# Substitutions in a minibinder against an NSE1 homolog

The target was the non-structural maintenance of chromosomes element 1 (NSE1) homolog from Branchiostoma.

Target sequence: MVMIIGLARKTRRGSESEDARSLQWEKYQSTVTMATAMTDAHRMFLQSIMTHGALKAREVKALYKKCCETFRRPLEHDNLGKFVNEINHHVGPFSMMIQKGVSEEDGVQYYALVNMMESDITRLASDYTETELEFFKKVLDLIVDSDTGVASSTDVLNLTDQLYEEQNRKMRKKEAEDVIRRMVRDRWLNEHQGEISLSVRGILELKPYLTDHYKEDIRQCCLCEQIALKGQLCQSDTCEAKMHYFCANRYFRDKDQPRCPRCKAEWDHMVISQGANGHSQTEETPASQTQGRKRKVPSRH

Starting minibinder sequence: MDEDEEEWFEEIFEFALNKLLSEEEQEEIFSNERYLDPFMDLFFPSDTSDEERRRLRRILRRALRRIRRRRR

The predicted pose of the binder on its target:
Amino acid sequence: MVMIIGLARKTRRGSESEDARSLQWEKYQSTVTMATAMTDAHRMFLQSIMTHGALKAREVKALYKKCCETFRRPLEHDNLGKFVNEINHHVGPFSMMIQKGVSEEDGVQYYALVNMMESDITRLASDYTETELEFFKKVLDLIVDSDTGVASSTDVLNLTDQLYEEQNRKMRKKEAEDVIRRMVRDRWLNEHQGEISLSVRGILELKPYLTDHYKEDIRQCCLCEQIALKGQLCQSDTCEAKMHYFCANRYFRDKDQPRCPRCKAEWDHMVISQGANGHSQTEETPASQTQGRKRKVPSRH
Amino acid sequence: MDEDEEEWFEEIFEFALNKLLSEEEQEEIFSNERYLDPFMDLFFPSDTSDEERRRLRRILRRALRRIRRRRR
């Protein structure tokens, strides 16, 4: 992934790494020489996705069509994937990749240009102090440990007490509010009615950190195989299957008797009707079992 | 290349430097022309002249200075 940059550093450090670095550099040069050259259609697409951040799949398809029309590249119905792969071949040496992910907020697929290096948290160090990054790690702990994939803003601000007690790092609650505001602005976090969650950008760019640090505490949707911080758990005590709400809704729409795809246990107490989301109530057992947050759509920018 | 295009490339470079590349990766790219030219080739139109390439290098360095000034 980080071939050019890694090769340069290892060459400067010592001789015993030079054979591996020279081989990687030779592979990169051979790959660039043999690969389809990056065209202006690819450059327009790359630059547009950079400046827009994460784009919905529909928007990506429209952008692809626009780039092809602008530079007279023939359109083929199923060639977006090939086009993106061509770009990824050229940006890969710089640790960049256009990746797909699902937003847990609306169930829509997104594309984002991401950095794929393992230490994505340390990458944020260009925008955030070491104390702010340690605070963010505690926010992630709170989100991952929750059953709902969200944390209240009050609980998030109270993490400053733990940060001080556990690490001797001082952060006032007003400073924590500012960090959260900046992380929402920078699209690392979502805030909705006082609840904080990890954004689609956060899930995509932090995937190596999340899987390595949380291991089995992070579950993947058993239908789409992407990380699922929100969703529905199988009701069998011995099954660990989890599904995004939107994935479950699509999967069970045509089925007479909803059953867990892994253990075949009955999948009941779930809202399968259209429009259900992470804040939906169970149709048969309102309020007394699981209390969702009050559903009001706030106006947010 | 006109001033609107130069401003666009400055925005693209600032985004890449701020959001996609670490300080370490930035240092590697800027210290070695074997990596700088391929990086810039991701963004430059195919008909970019040598003079335009020199201007784009200056724009990229300006974006880096602005980002380093903001870090403290």

All structures and binding effects described here were predicted by computation, and none was measured.

## Step 1: Positions 21, 25 and 43

With L to E at position 21, E to D at position 25 and F to Y at position 43, the binder ranked far worse than the starting baseline. Originally, its loop residue L21 grazed target F94, its E25 met target I5 and S95, and its F43 lay against target L46, Q47 and M50.

The variant could not be placed reliably on the target. Added polarity beside nonpolar surfaces may have been costly, but no single substitution could be blamed, and all were dropped.

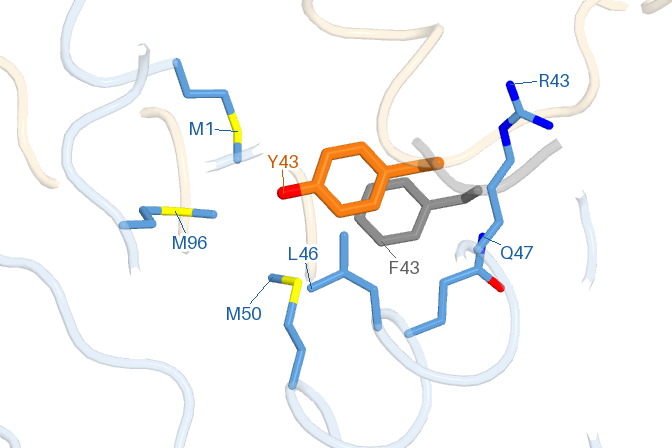
F to Y at position 43, with the old side chain in gray, the new one in orange and target residues, including L46, Q47 and M50, in blue. The close-ups each come from a single predicted structure, whose polar contacts are dashed; the text goes by what most predictions agree on, which may be fewer bonds.

## Step 2: Position 34

R to Q at position 34 left predicted affinity about the same. The arginine, in the binder's third helix, had no lasting partner, whereas the glutamine rested against target W25 in a shifted pose. The new contact brought no evident benefit, and the baseline stood.

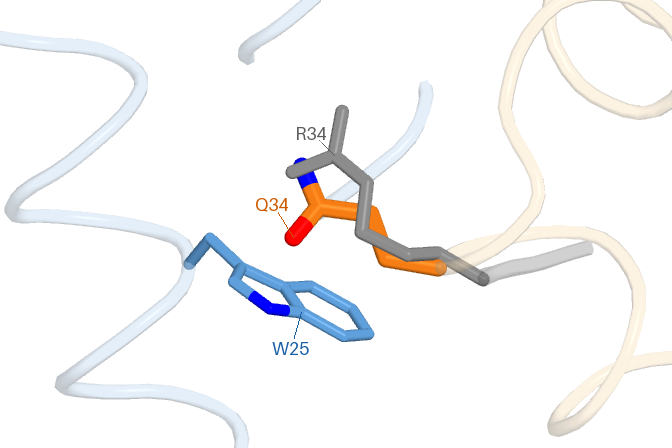
R to Q at position 34, beside target W25.

## Step 3: Position 44

F to L at position 44 was favored by the calculation. Both residues, in the loop after the third helix, made a backbone hydrogen bond to target R43. The smaller leucine may have let the loop settle more comfortably as the pose shifted, although the unchanged contact did not explain the gain. This variant became the baseline.

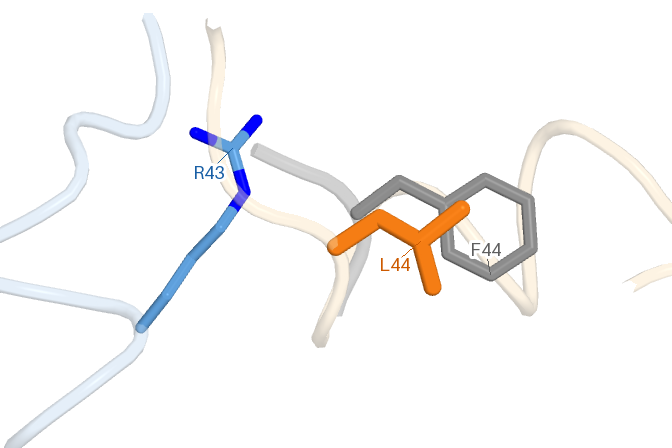
F to L at position 44, beside target R43.

## Step 4: Position 46

After S to A at position 46, the design ranked about the same. The loop serine had hydrogen-bonded to target D40 through both backbone and side chain. Alanine, lacking the hydroxyl, kept only the backbone bond, and binder W8 left target T51. The hydroxyl seemed dispensable, perhaps because water competes for such bonds. The substitution was not kept.

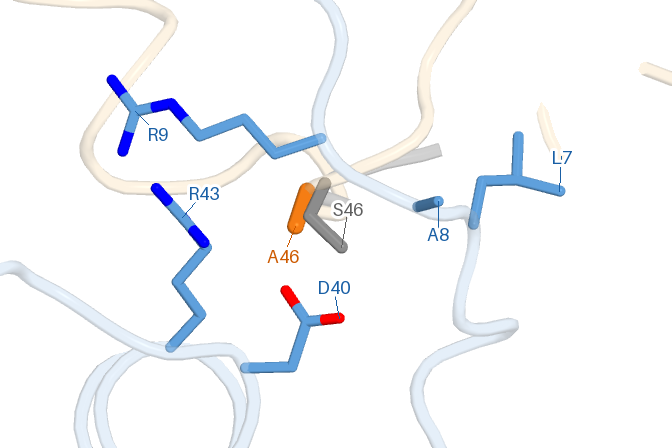
S to A at position 46 near target D40 and R43, with the old binder laid onto the new pose.

## Step 5: Position 18

N to F at position 18 made little difference to predicted binding. The asparagine, in the first helix, had brushed target R123 and S126, and the phenylalanine found no stable partner. As the pose moved, binder W8, F15 and L21 lost contact with target T51, M50 and F94, respectively. The ring apparently had no nonpolar surface to cover, and the baseline was retained.

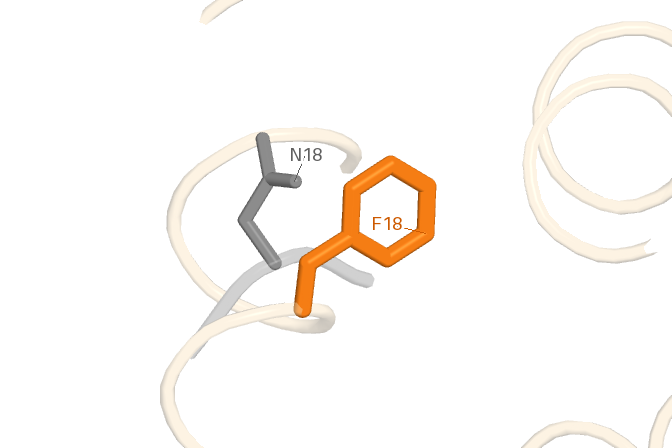
N to F at position 18, with no target residue close enough to be drawn.

## Step 6: Positions 35, 42 and 47

Y to D at position 35, L to T at position 42 and D to R at position 47 together made predicted affinity fall sharply. Binder Y35 and D47 had no persistent contacts in the baseline, but L42, in the third helix, nestled among target H90, V91 and F94.

No dependable binding arrangement emerged for the variant, which was discarded. A shorter, more polar threonine would plausibly fill the leucine's site poorly, though the accompanying charge changes could also have contributed.

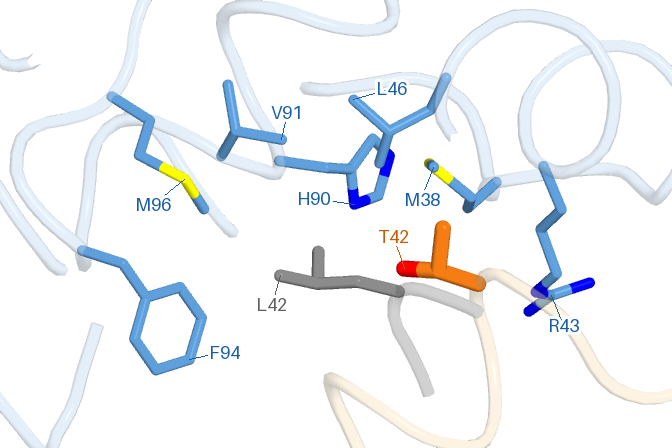
L to T at position 42 among target H90, V91 and F94, with the variant laid onto the earlier design's pose.

## Step 7: Position 25

With E to M at position 25, the binder was predicted to bind more tightly. In the second helix, the glutamate's hydrogen bond to target S95 gave way to methionine packing against target F94. The pose adjusted, and binder L21 gained contact with target M96. Covering an aromatic ring with a flexible nonpolar chain was probably worth more than the polar bond it replaced. M25 joined L44 in the baseline.

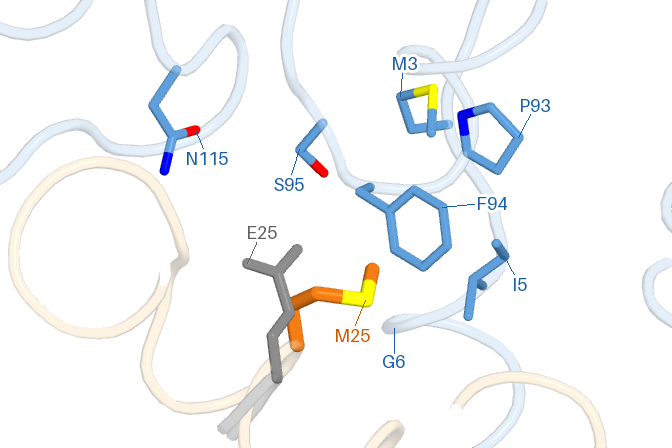
E to M at position 25, near target I5, F94 and S95.

## Step 8: Positions 15, 41 and 43

The combination of F to M at position 15, D to N at position 41 and F to M at position 43 was strongly disfavored by the calculation. Binder F15, in the first helix, had leaned on target M50, whereas M15 only skimmed target M50 and T51. Binder M43 kept target M50 and the backbone bond to Q47 but lost L46, and binder I12 also parted from M50. Position 41 preserved its backbone bond to target R43.

Thinner packing around target M50 was a likely cause, although the substitutions were not tested separately. None was carried forward.

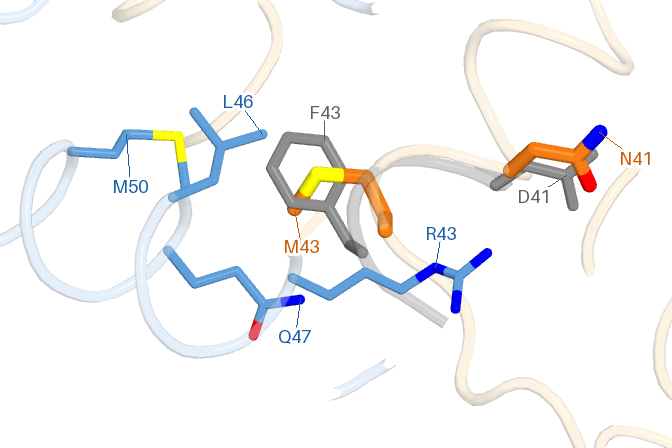
F to M at position 43 and D to N at position 41, with target R43, L46, Q47 and M50.

## Step 9: Position 43

F to L at position 43 ranked about level with the baseline. Leucine preserved the packing against target L46 and M50 and the backbone bond to Q47, while binder I12 and L21 lost contact with target M50 and F94, respectively. An aromatic ring thus appeared unnecessary when a branched nonpolar chain reached the same surface. F43 stayed in the baseline.

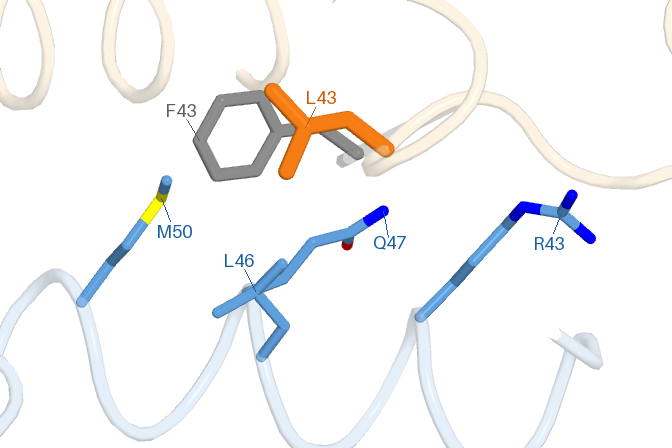
F to L at position 43, with target R43, L46, Q47 and M50.

## Step 10: Position 22

The calculation was essentially indifferent to S to N at position 22. The serine, in the loop after the first helix, lay at the fringe of target N115 and E118, and asparagine extended that faint contact to target M117. Such glancing encounters probably contributed little, and the baseline did not change.

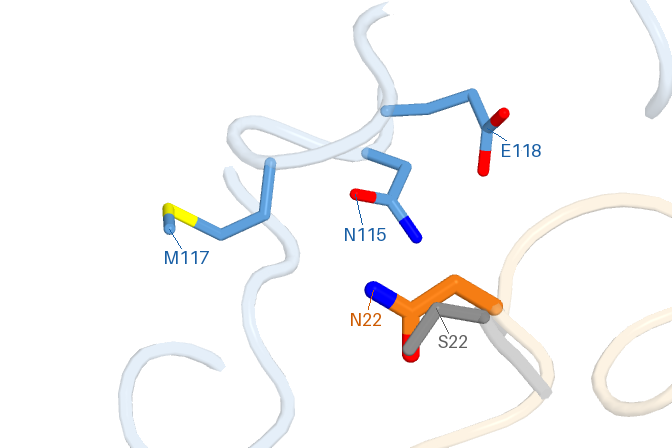
S to N at position 22, near target N115, M117 and E118.

## Step 11: Positions 19, 20 and 69

Predicted affinity rose with K to R at position 19, L to F at position 20 and R to A at position 69. In the first helix, R19 kept the lysine's salt bridge to target D127 and added packing against target L124, despite approaching the like charge of target R201. Binder F20 presented a larger surface to the leucine's partners, target M50, M96 and L113, and kept the backbone bond to N115. Position 69, in the fourth helix, had no regular partner before or after.

In the shifted pose, binder F15, Y35 and L42 gained target T51, F94 and L46, respectively, while binder W8, Y35 and F43 lost target Q47, W25 and L46. Fuller packing at positions 19 and 20 may have supplied the gain, but the credit could not be divided. All three substitutions entered the baseline.

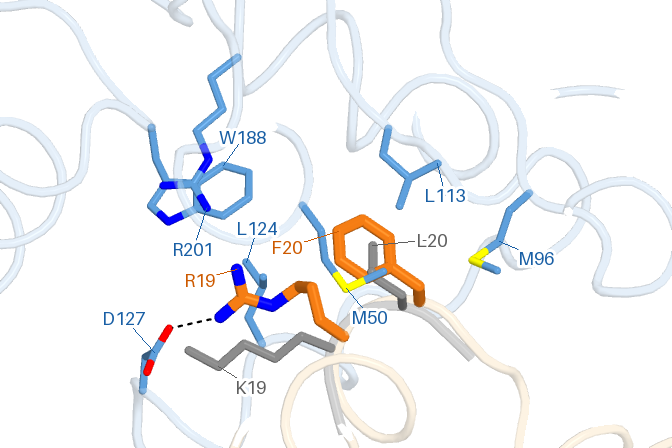
L to F at position 20 and K to R at position 19 near target M50, M96, L113, L124, D127 and R201, with the old binder laid onto the new pose.

## Step 12: Positions 12, 44 and 49

A variant with I to V at position 12, L to F at position 44 and S to R at position 49 was predicted to bind more weakly. In the first helix, the shorter valine lost the isoleucine's light contact with target M50 and T51. Position 44 kept its backbone bond to target R43, loop position 49 remained unengaged, and binder S46 lost a hydrogen bond to target D40.

Restoring F44 reversed step 3 and may have accounted for the decline, though the other substitutions could not be excluded. The variant was set aside.

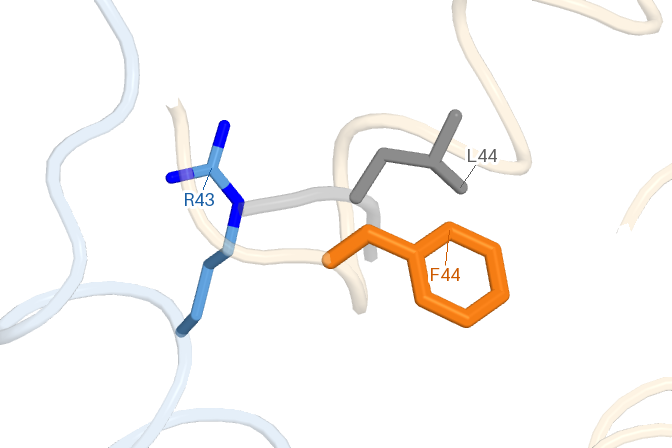
L to F at position 44, beside target R43.

## Step 13: Positions 11, 35 and 56

E to G at position 11, Y to M at position 35 and L to M at position 56 left the ranking about the same. Helical positions 11 and 56 had no sustained target contacts in either form. Binder M35 kept the tyrosine's contact with target F94 and also reached target W25, as did binder P38. Contact with target L46 passed from binder L42 to F43. The packing seemed to have been rearranged without net benefit, and the baseline was kept.

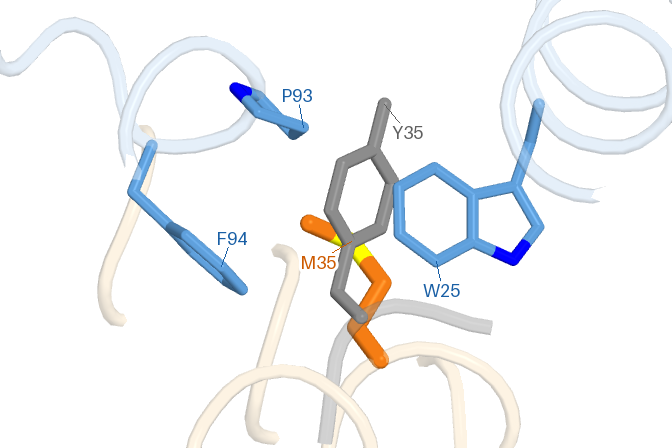
Y to M at position 35 near target W25, P93 and F94, with the old binder laid onto the new pose.

## Step 14: Position 20

With F to A at position 20, the binder was predicted to bind far worse. Alanine retained target M96 and the backbone bond to N115 but no longer reached M50 or L113, and binder L42 lost target L46. This lone substitution isolated the side chain's importance, since a methyl group presumably left much of the hydrophobic site unfilled. F20 was retained.

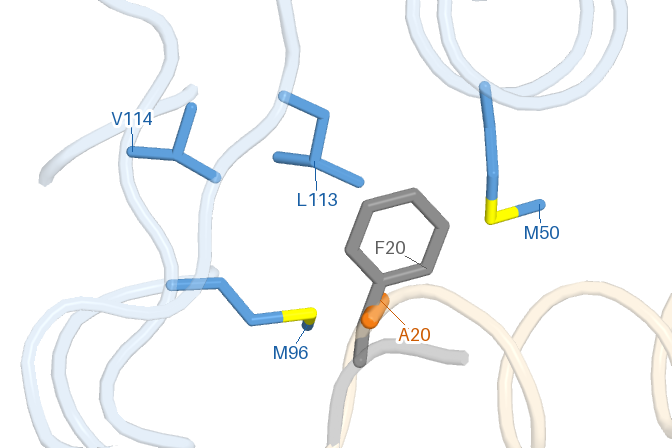
F to A at position 20, among target M50, M96, L113 and V114.

## The final design

The best design was the baseline from step 11, which ranked far better than the start. It carried R19, F20, M25, L44 and A69, and its interface was modelled with confidence.

Final sequence: MDEDEEEWFEEIFEFALNRFLSEEMQEEIFSNERYLDPFMDLFLPSDTSDEERRRLRRILRRALRRIRARRR

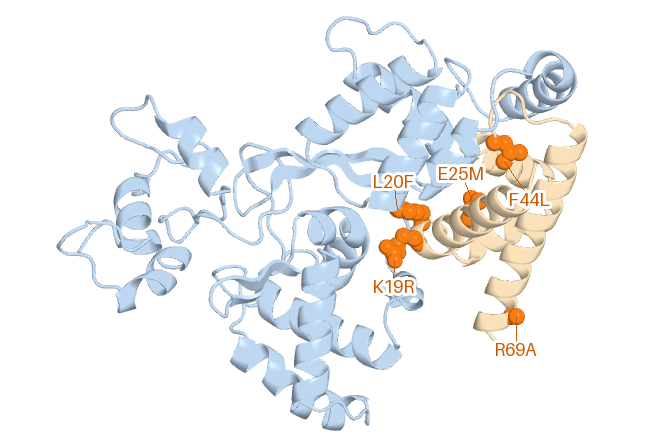
The whole final complex, with the target in pale blue, the binder in pale orange and side chains that differ from the start as orange spheres.

## What the target wants from a binder

The predictions favored a large hydrophobic side chain at binder position 20, spanning target M50, M96 and L113, and methionine over glutamate at position 25, against target F94. Binder F15, L42 and F43 continued this nonpolar surface, with leucine serving about equally at position 43. The case for F15 and L42 rested on their contacts and on combined substitutions.

Around this core, the best model had a positive side chain at position 19, paired with target D127, and backbone hydrogen bonds from positions 41, 43, 44 and 46 to target D40, R43 and Q47. Leucine was favored over phenylalanine at position 44, while the substitutions tried at positions 18, 22, 34 and 46 mattered little.

The clearest thing to avoid was shrinking position 20 to alanine. Less directly, the predictions argued against adding polarity at positions 21, 42 and 43, or loosening the packing around target M50.